# Refining an antibody Fv against a phosphopantetheine-binding protein

The starting design is an antibody Fv modelled on a phosphopantetheine-binding protein from Pseudomonadota. Every structure and binding effect described here comes from prediction, and none from experiment.

Target: METLELLQEFIKRRVPNPPENVTLESKLEEVGVDSLTLLDLMFDMEDKFGVRMPDDLPRPETVGELIEIFEKLKPADAAIPNE

Starting design: VH: EVQLQQSGPELVQPGASVKISCKTSGYTLTRHPYHWVKQSHGKSLEWIGGINHGGRRTSYKQSFKDKATLTVDKSSSTAYMELNSLTSEDSAVYYCATHGLLYWGQGTLVTVSA VL: DILLTQSPAILSVSPGERVSFSCRASQSVSDNLHWFQQRINGSPRLLIEYASQPASGIPSRFSGSGSGTDFTLTINSVESEDIADYYCQQTETLPVTFGSGTKLEIK

The predicted pose of the binder on its target:
């Protein structure tokens, strides 16, 4: 599943009143992803995929920037066992 | 409809530990992290921390890192919080919450006898 | 940690009056500021999220405004069921923090 699709699905499940069209250009604050929601997303990603997220993530401004962060961590996935 | 049922009130001695449970029910599909909040007598609400549904990752407010321990039993959909080395300052109502801080349990009163 | 200062501590009004609750943040929280209602012996209930968006099922008499550091919750025409404590909460920066609350009394 593509990272954008996973993020779109998470937003739909977690954020009340999610916007219909979440794109790479969407601002996180406009789609409801604040620091608490980002923490919950980190929890979900670690639960499902074994991705190790920093405790003190810089807050990205757009969906695209958030995806770039996740994509960088995914390559580090090979160094962290998916157990 | 998500329901969070917490364990009943606790009256404990200073220096003891207490473990509070939070069982989720009524919703069949979702893996939502659990969050815990302290409400001191009067009005103050404090976020304590959160734990993922699998129980493997926690995040704590710094002041609670040595006070609270969060765990999860996935098979029963029950989250737990243990508070150690209790003092009168720990007397409060403690809430669990899911979907961020959208759905809340009924609260658990902890009273530490002075 | 971001400090949220609510004022006043107590509001005492008559039914049908308009009332406003103030919340000030010690630094900008953008619009990641939320309002909760807590009735006596109840759990917190989300009223307004992201400064101005009513939560699902919230009566239209509740509204929120502000951004940055100054935020206001308004009840356009107070009803007796609105007797409660009201808290602001910010989620811009971890840890999540809450204001000390404002108690609404109805005469």
């Amino acid at each position: 599943m593509e990272t954008l699709e996973l993020l779109q699905e998470f937003i739909k499940r977690r954020v009340p009143n999610p916007p219909e069209n979440v794109t790479l250009e969407s601002k996180l604050e406009e789609v409801g992803v604040d620091s608490l929601t980002l923490l919950d997303l980190m929890f979900d990603m670690e639960d499902k995929f074994g991705v190790r997220m920093p405790d003190d993530l810089p807050r990205p401004e757009t969906v695209g920037e958030l995806i770039e962060i996740f994509e960088k961590l995914k390559p580090a996935d090979a160094a962290i066992p998916n157990e | 409809e998500v329901q969070l049922q917490q364990s009943g009130p606790e009256l404990v001695q200073p220096g003891a530990s207490v473990k509070i449970s939070c069982k989720t029910s009524g919703y069949t599909l979702t893996r939502h992290p659990y969050h815990w909040v302290k409400q001191s007598h009067g009005k103050s609400l404090e976020w304590i921390g959160g734990i993922n549904h699998g129980g493997r990752r926690t995040s704590y407010k710094q002041s609670f890192k040595d006070k609270a321990t969060l765990t999860v039993d996935k098979s029963s959909s029950t989250a737990y919080m243990e508070l150690n080395s209790l003092t009168s300052e720990d007397s409060a109502v403690y809430y669990c919450a899911t979907h961020g801080l959208l759905y809340w349990g009924q609260g658990t009163l902890v009273t530490v006898s002075a | 940690d971001i400090l949220l200062t609510q004022s006043p501590a107590i509001l005492s009004v008559s039914p049908g009056e308009r009332v406003s609750f103030s919340c000030r943040a010690s630094q900008s929280v953008s619009d990641n500021l939320h309002w909760f209602q807590q009735r006596i012996n109840g759990s917190p209930r989300l009223l307004i999220e992201y400064a101005s968006q009513p939560a699902s099922g919230i009566p239209s008499r509740f509204s929120g405004s502000g951004s940055g550091t100054d935020f206001t919750l308004t009840i356009n025409s107070v009803e007796s069921e609105d007797i409660a404590d009201y808290y602001c909460q910010q989620t811009e920066t971890l840890p999540v923090t809450f204001g000390s609350g404002t108690k609404l009394e109805i005469k």

Residues are numbered sequentially along each chain, without an antibody numbering scheme.

The Fv sits across the target helix running from S35 to D47. Light-chain L94 and V96 and heavy-chain P33, W47 and L101 cover the target's hydrophobic L36, L39 and F43. Heavy-chain H35 and the backbone of G100 hydrogen-bond to target D40, while light-chain T91 hydrogen-bonds to target D34. At one edge, heavy-chain R57 forms salt bridges with target E46 and D55.

## Design 1: heavy-chain N52S / light-chain T93I

This pair is predicted to bind better than the start. In CDR-H2, N52 lies against target F43 and D47, whereas the shorter serine touches only F43. Position 93 in CDR-L3 grazes target S35 as either threonine or isoleucine, and light-chain Y50 gains contact with target P16.

Serine may fit more comfortably beside the helix, but the effects of the two substitutions cannot be separated. Both carry forward as the running best.

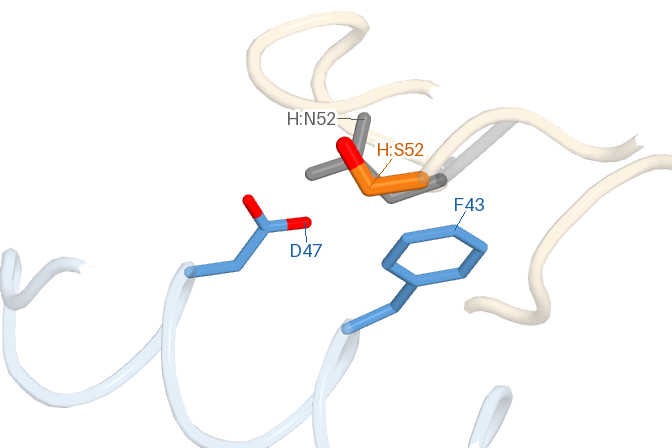
Heavy-chain N52S beside target F43 and D47, with the old side chain in gray, the new one in orange and target residues in blue. Dashes in these pictures mark polar contacts in a single prediction; a bond that most other predictions lack is treated as absent in the text.

## Design 2: heavy-chain G54S

The predicted effect is positive. Glycine at this CDR-H2 position can hydrogen-bond to target D47 only through its backbone. Serine keeps that bond and adds one from its side chain. A small hydroxyl donor suits a carboxylate already held close to the loop, which probably explains the gain. G54S joins the running best.

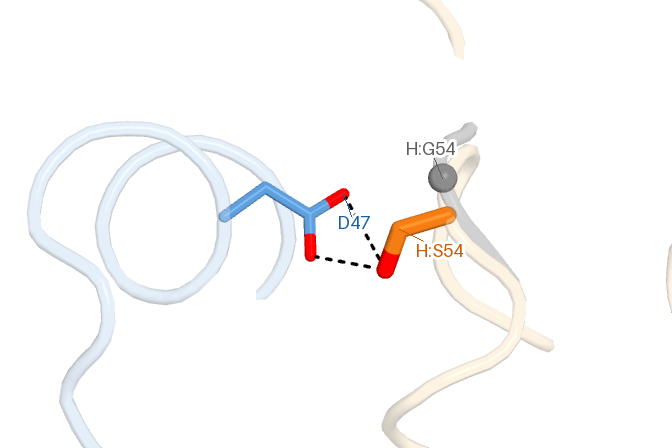
Heavy-chain G54S with target D47.

## Design 3: heavy-chain R31D / light-chain I93D

Predicted binding stays about the same. R31 in CDR-H1 only brushes target D44, while aspartate forms a salt bridge with target R13 and a backbone hydrogen bond to R14. Light-chain D93 remains peripheral, skimming target S35 and R59.

Exposed salt bridges often yield little because water already solvates both partners, though the substitutions could also offset each other. Neither is kept.

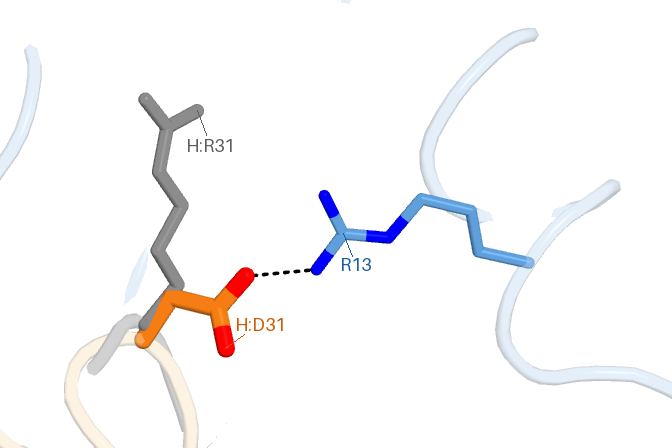
Heavy-chain R31D with target R13.

## Design 4: heavy-chain H32E

This substitution brings a predicted gain. The CDR-H1 histidine lightly touches target R14, and the glutamate lightly touches R13 instead. Heavy-chain H99 now rests against R14.

Glutamate makes no salt bridge in this model. The benefit may come from a general attraction to the target's arginines, or from the new H99 contact. H32E enters the running best.

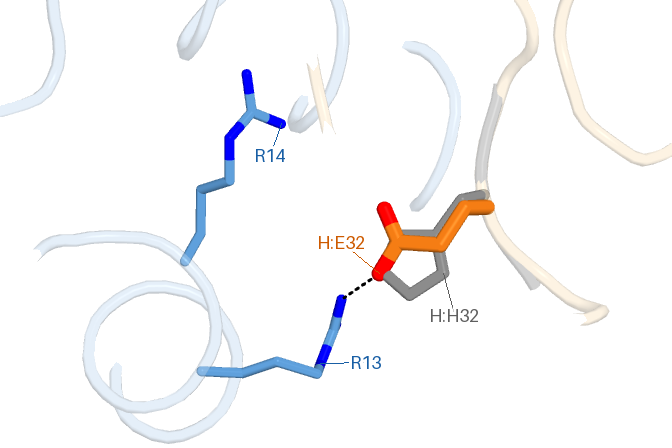
Heavy-chain H32E near target R13 and R14.

## Design 5: light-chain N32F

No appreciable change in binding is predicted. Asparagine in CDR-L1 contacts target D34, and phenylalanine extends that contact to E29 and G32. The ring covers more surface, but much of it is acidic and probably offers little hydrophobic reward. The running best retains asparagine.

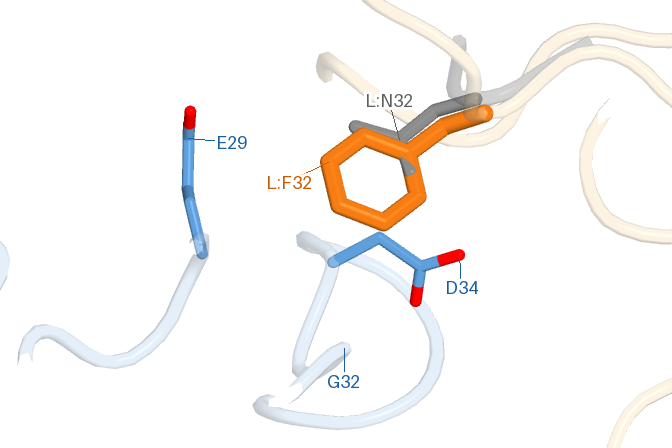
Light-chain N32F with target E29, G32 and D34.

## Design 6: heavy-chain H99W / light-chain T91M

The result is a large predicted loss. Tryptophan in CDR-H3 reaches target R13 as well as R14. Methionine in CDR-L3 preserves the contacts with target D34 and L36 and the backbone bond to S35, but loses threonine's hydrogen bond to D34. Heavy-chain R31 and E32 gain salt bridges with target D44 and R14, respectively, although E32 also approaches the like-charged D40.

Leaving a covered carboxylate without its hydroxyl partner is a plausible cause, as is the added bulk of either residue. Both substitutions are dropped.

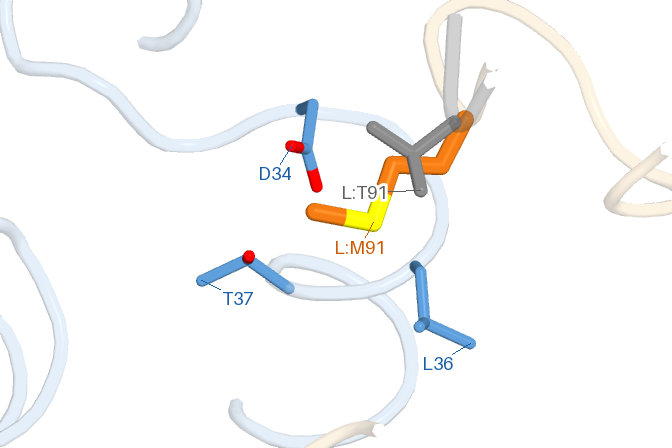
Light-chain T91M with target D34, L36 and T37.

## Design 7: heavy-chain E32F/S52N

This design is predicted to bind worse than the running best. F32 lies against target R14 but lacks glutamate's complementary charge. The restored N52 contacts target F43 and D47 and hydrogen-bonds to D47, while heavy-chain H35 loses its close packing against target D40.

The loss fits the earlier preferences for E32 and S52, without showing which matters more. Both of those residues stay.

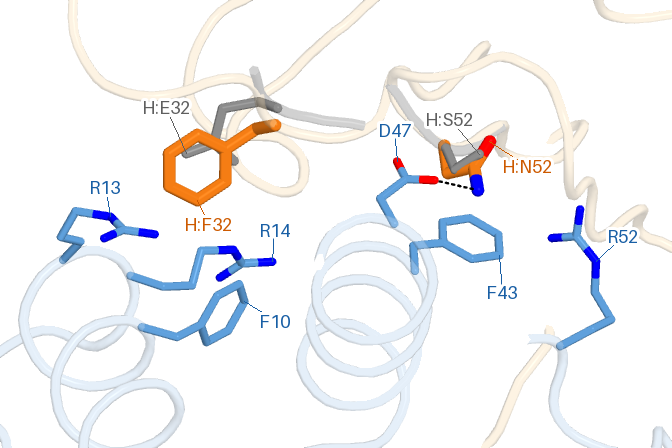
Heavy-chain S52N and E32F with target F10, R13, R14, F43, D47 and R52.

## Design 8: heavy-chain L29I / light-chain N32F

The predicted effect is neutral. Position 29 in CDR-H1 has no consistent contact with the target as either leucine or isoleucine. Light-chain F32 again spreads across target E29, G32 and D34 to no evident advantage, and the pair is set aside.

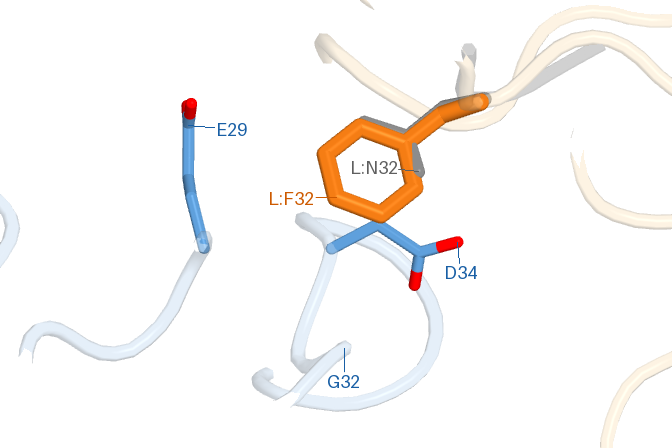
Light-chain N32F, from the pairing with heavy-chain L29I, beside target E29, G32 and D34.

## Design 9: heavy-chain R31D / light-chain N32F

Binding is predicted to be level with the running best. Light-chain F32 makes the same wider contact, and the backbone of light-chain E92 gains a hydrogen bond to target R59. Heavy-chain D31 merely grazes target D44, as arginine does.

The salt bridge to target R13 from design 3 does not recur, suggesting that it depends on the surrounding residues or is only loosely formed. Neither substitution carries forward.

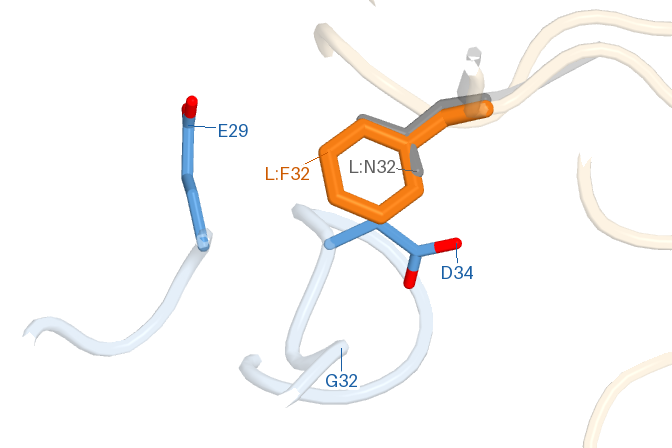
Light-chain N32F, from the pairing with heavy-chain R31D, beside target E29, G32 and D34.

## Design 10: heavy-chain G100N

The predicted effect is strongly negative. Glycine in CDR-H3 makes a backbone hydrogen bond to target D40. Asparagine loses it and has only glancing contacts with target R14, L36, T37 and D40. Light-chain T91 also loses its packing against target D34.

Having no side chain probably lets glycine bring the loop close to the helix, in a shape that asparagine cannot match. G100 stays.

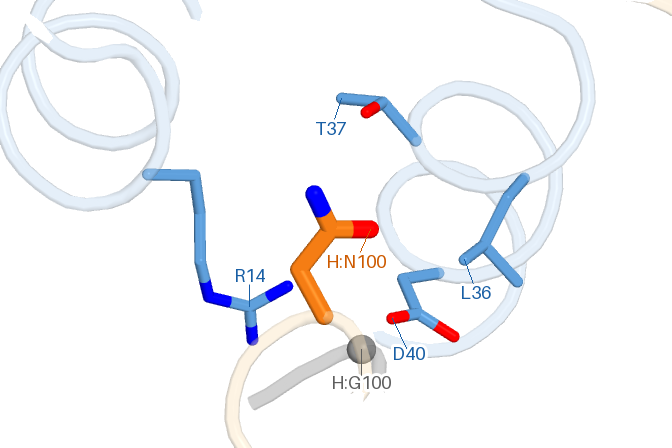
Heavy-chain G100N among target R14, L36, T37 and D40.

## Design 11: heavy-chain G100P

Proline is predicted to bind worse, though the loss is smaller than with asparagine. Its ring rests against target L36, but it has no backbone NH to donate, and the bond to D40 disappears. Light-chain T91 again loses packing against target D34, while heavy-chain E32 gains a salt bridge with target R14.

The hydrophobic contact may soften the penalty, yet both replacements point to the value of glycine's backbone bond. The running best is unchanged.

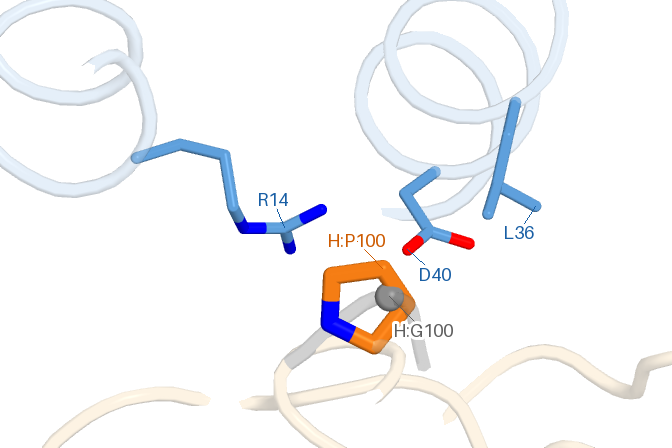
Heavy-chain G100P with target R14, L36 and D40.

## Design 12: heavy-chain S59H/L101A

Together these give a predicted loss. Histidine at 59 in CDR-H2 touches target L39 just as serine does. Alanine at 101 in CDR-H3 gives up leucine's contact with target L36. The heavy-chain G100 bond to target D40 and the light-chain T91 packing against D34 also vanish. A new backbone bond from T91 to target L36 and a salt bridge from heavy-chain E32 to target R14 do not compensate.

The contacts make L101A the likelier cause, since leucine both covers a hydrophobic residue and may steady its neighbor G100, but it is not tested alone. Both substitutions are discarded.

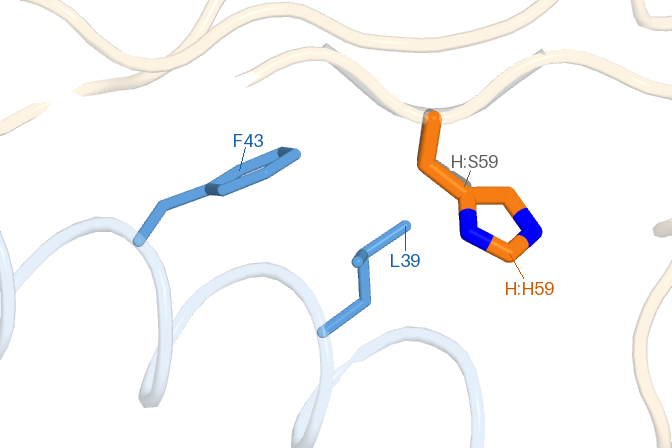
Heavy-chain S59H with target L39 and F43.

## Design 13: heavy-chain S52D

Here the predicted effect is negative. Aspartate retains serine's contact with target F43 but puts a negative charge next to D47. Heavy-chain S54 loses its backbone bond to D47, and H35 loses packing against target D40. Heavy-chain R31 and H53 form new polar contacts with D47, and R31 also reaches the backbone of target E83.

Charge repulsion probably disturbs the fit of CDR-H2 by more than these contacts repay. S52 remains.

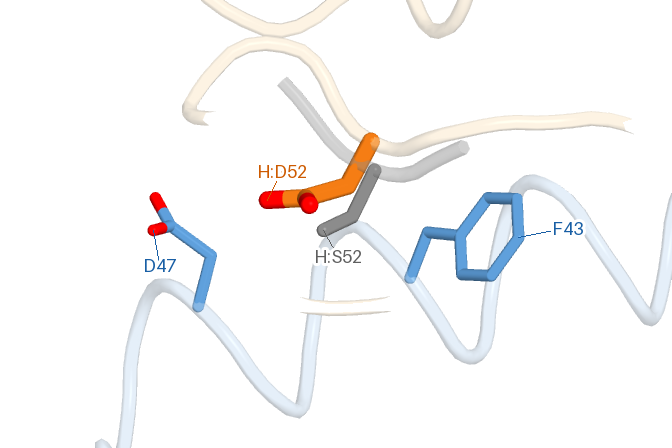
Heavy-chain S52D beside target F43 and D47.

## Design 14: heavy-chain T58I / light-chain Q53W

The pair leaves predicted binding essentially unchanged. Position 58 in CDR-H2 only skims target F43 with either side chain. In CDR-L2, tryptophan trades glutamine's hydrogen bond to target N17 for surface contact with the same residue. Heavy-chain H35 and light-chain T91 lose packing against target D40 and D34, respectively.

The contacts do not explain why these changes balance out. Neither substitution is adopted.

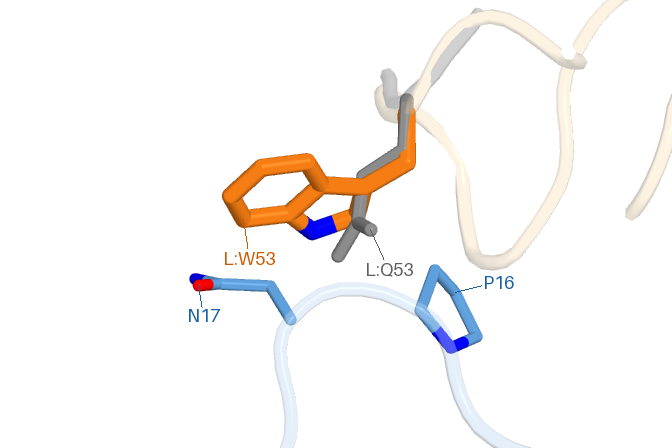
Light-chain Q53W with target P16 and N17.

## Design 15: heavy-chain L29I

Alone, this substitution makes no clear difference to predicted binding. Neither leucine nor isoleucine keeps contact with the target, so this conservative exchange within CDR-H1 has little opportunity to affect the interface. L29 is retained.

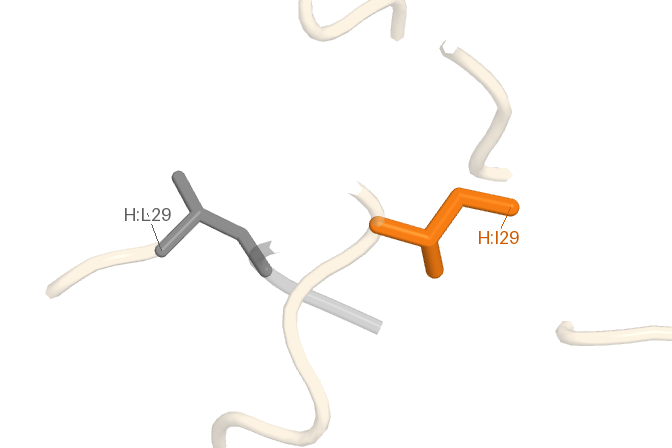
Heavy-chain L29I, with no target residue close enough to be drawn.

## The resulting Fv

The best design overall is design 4, which carries heavy-chain H32E/N52S/G54S and light-chain T93I. It is predicted to bind far better than the start, and its interface is modelled with confidence.

Final design: VH: EVQLQQSGPELVQPGASVKISCKTSGYTLTREPYHWVKQSHGKSLEWIGGISHSGRRTSYKQSFKDKATLTVDKSSSTAYMELNSLTSEDSAVYYCATHGLLYWGQGTLVTVSA VL: DILLTQSPAILSVSPGERVSFSCRASQSVSDNLHWFQQRINGSPRLLIEYASQPASGIPSRFSGSGSGTDFTLTINSVESEDIADYYCQQTEILPVTFGSGTKLEIK

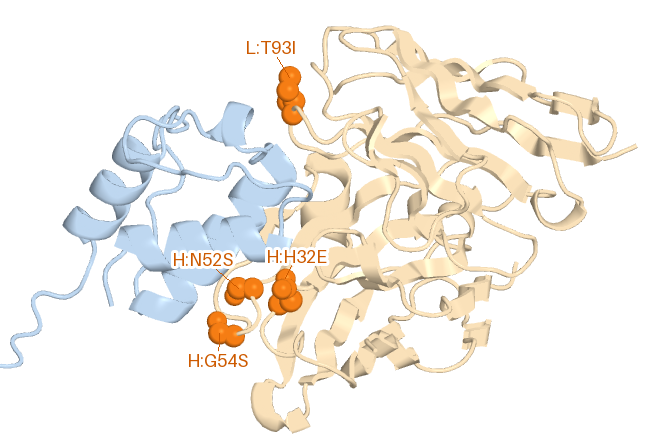
The whole final complex, with the target in pale blue, the Fv in pale orange and the side chains that differ from the start as orange spheres.

## What this target wants from a binder

The predictions favor hydrophobic cover for target L36, L39 and F43, supplied by heavy-chain P33, W47 and L101 and light-chain L94 and V96. Of these, only L101 is varied, so the case for the others rests on their contacts.

The surrounding acids appear to want closely fitted hydrogen-bond donors: heavy-chain H35 and a glycine at 100 for target D40, serine at heavy-chain 54 for D47, and threonine at light-chain 91 for D34. Small, neutral serine is favored at heavy-chain 52. At the edges, glutamate at heavy-chain 32 suits target R13 and R14, and heavy-chain R57, left unchanged throughout, pairs with target E46 and D55.

The predictions argue against replacing heavy-chain G100 or placing an acid beside target D47. With less certainty, they also disfavor shortening heavy-chain L101 or enlarging heavy-chain H99 and light-chain T91 together. Aromatic rings at light-chain 32 and 53 and a charge reversal at heavy-chain 31 bring no predicted benefit, so added contact at the rim is a poor substitute for preserving the central packing and hydrogen bonds.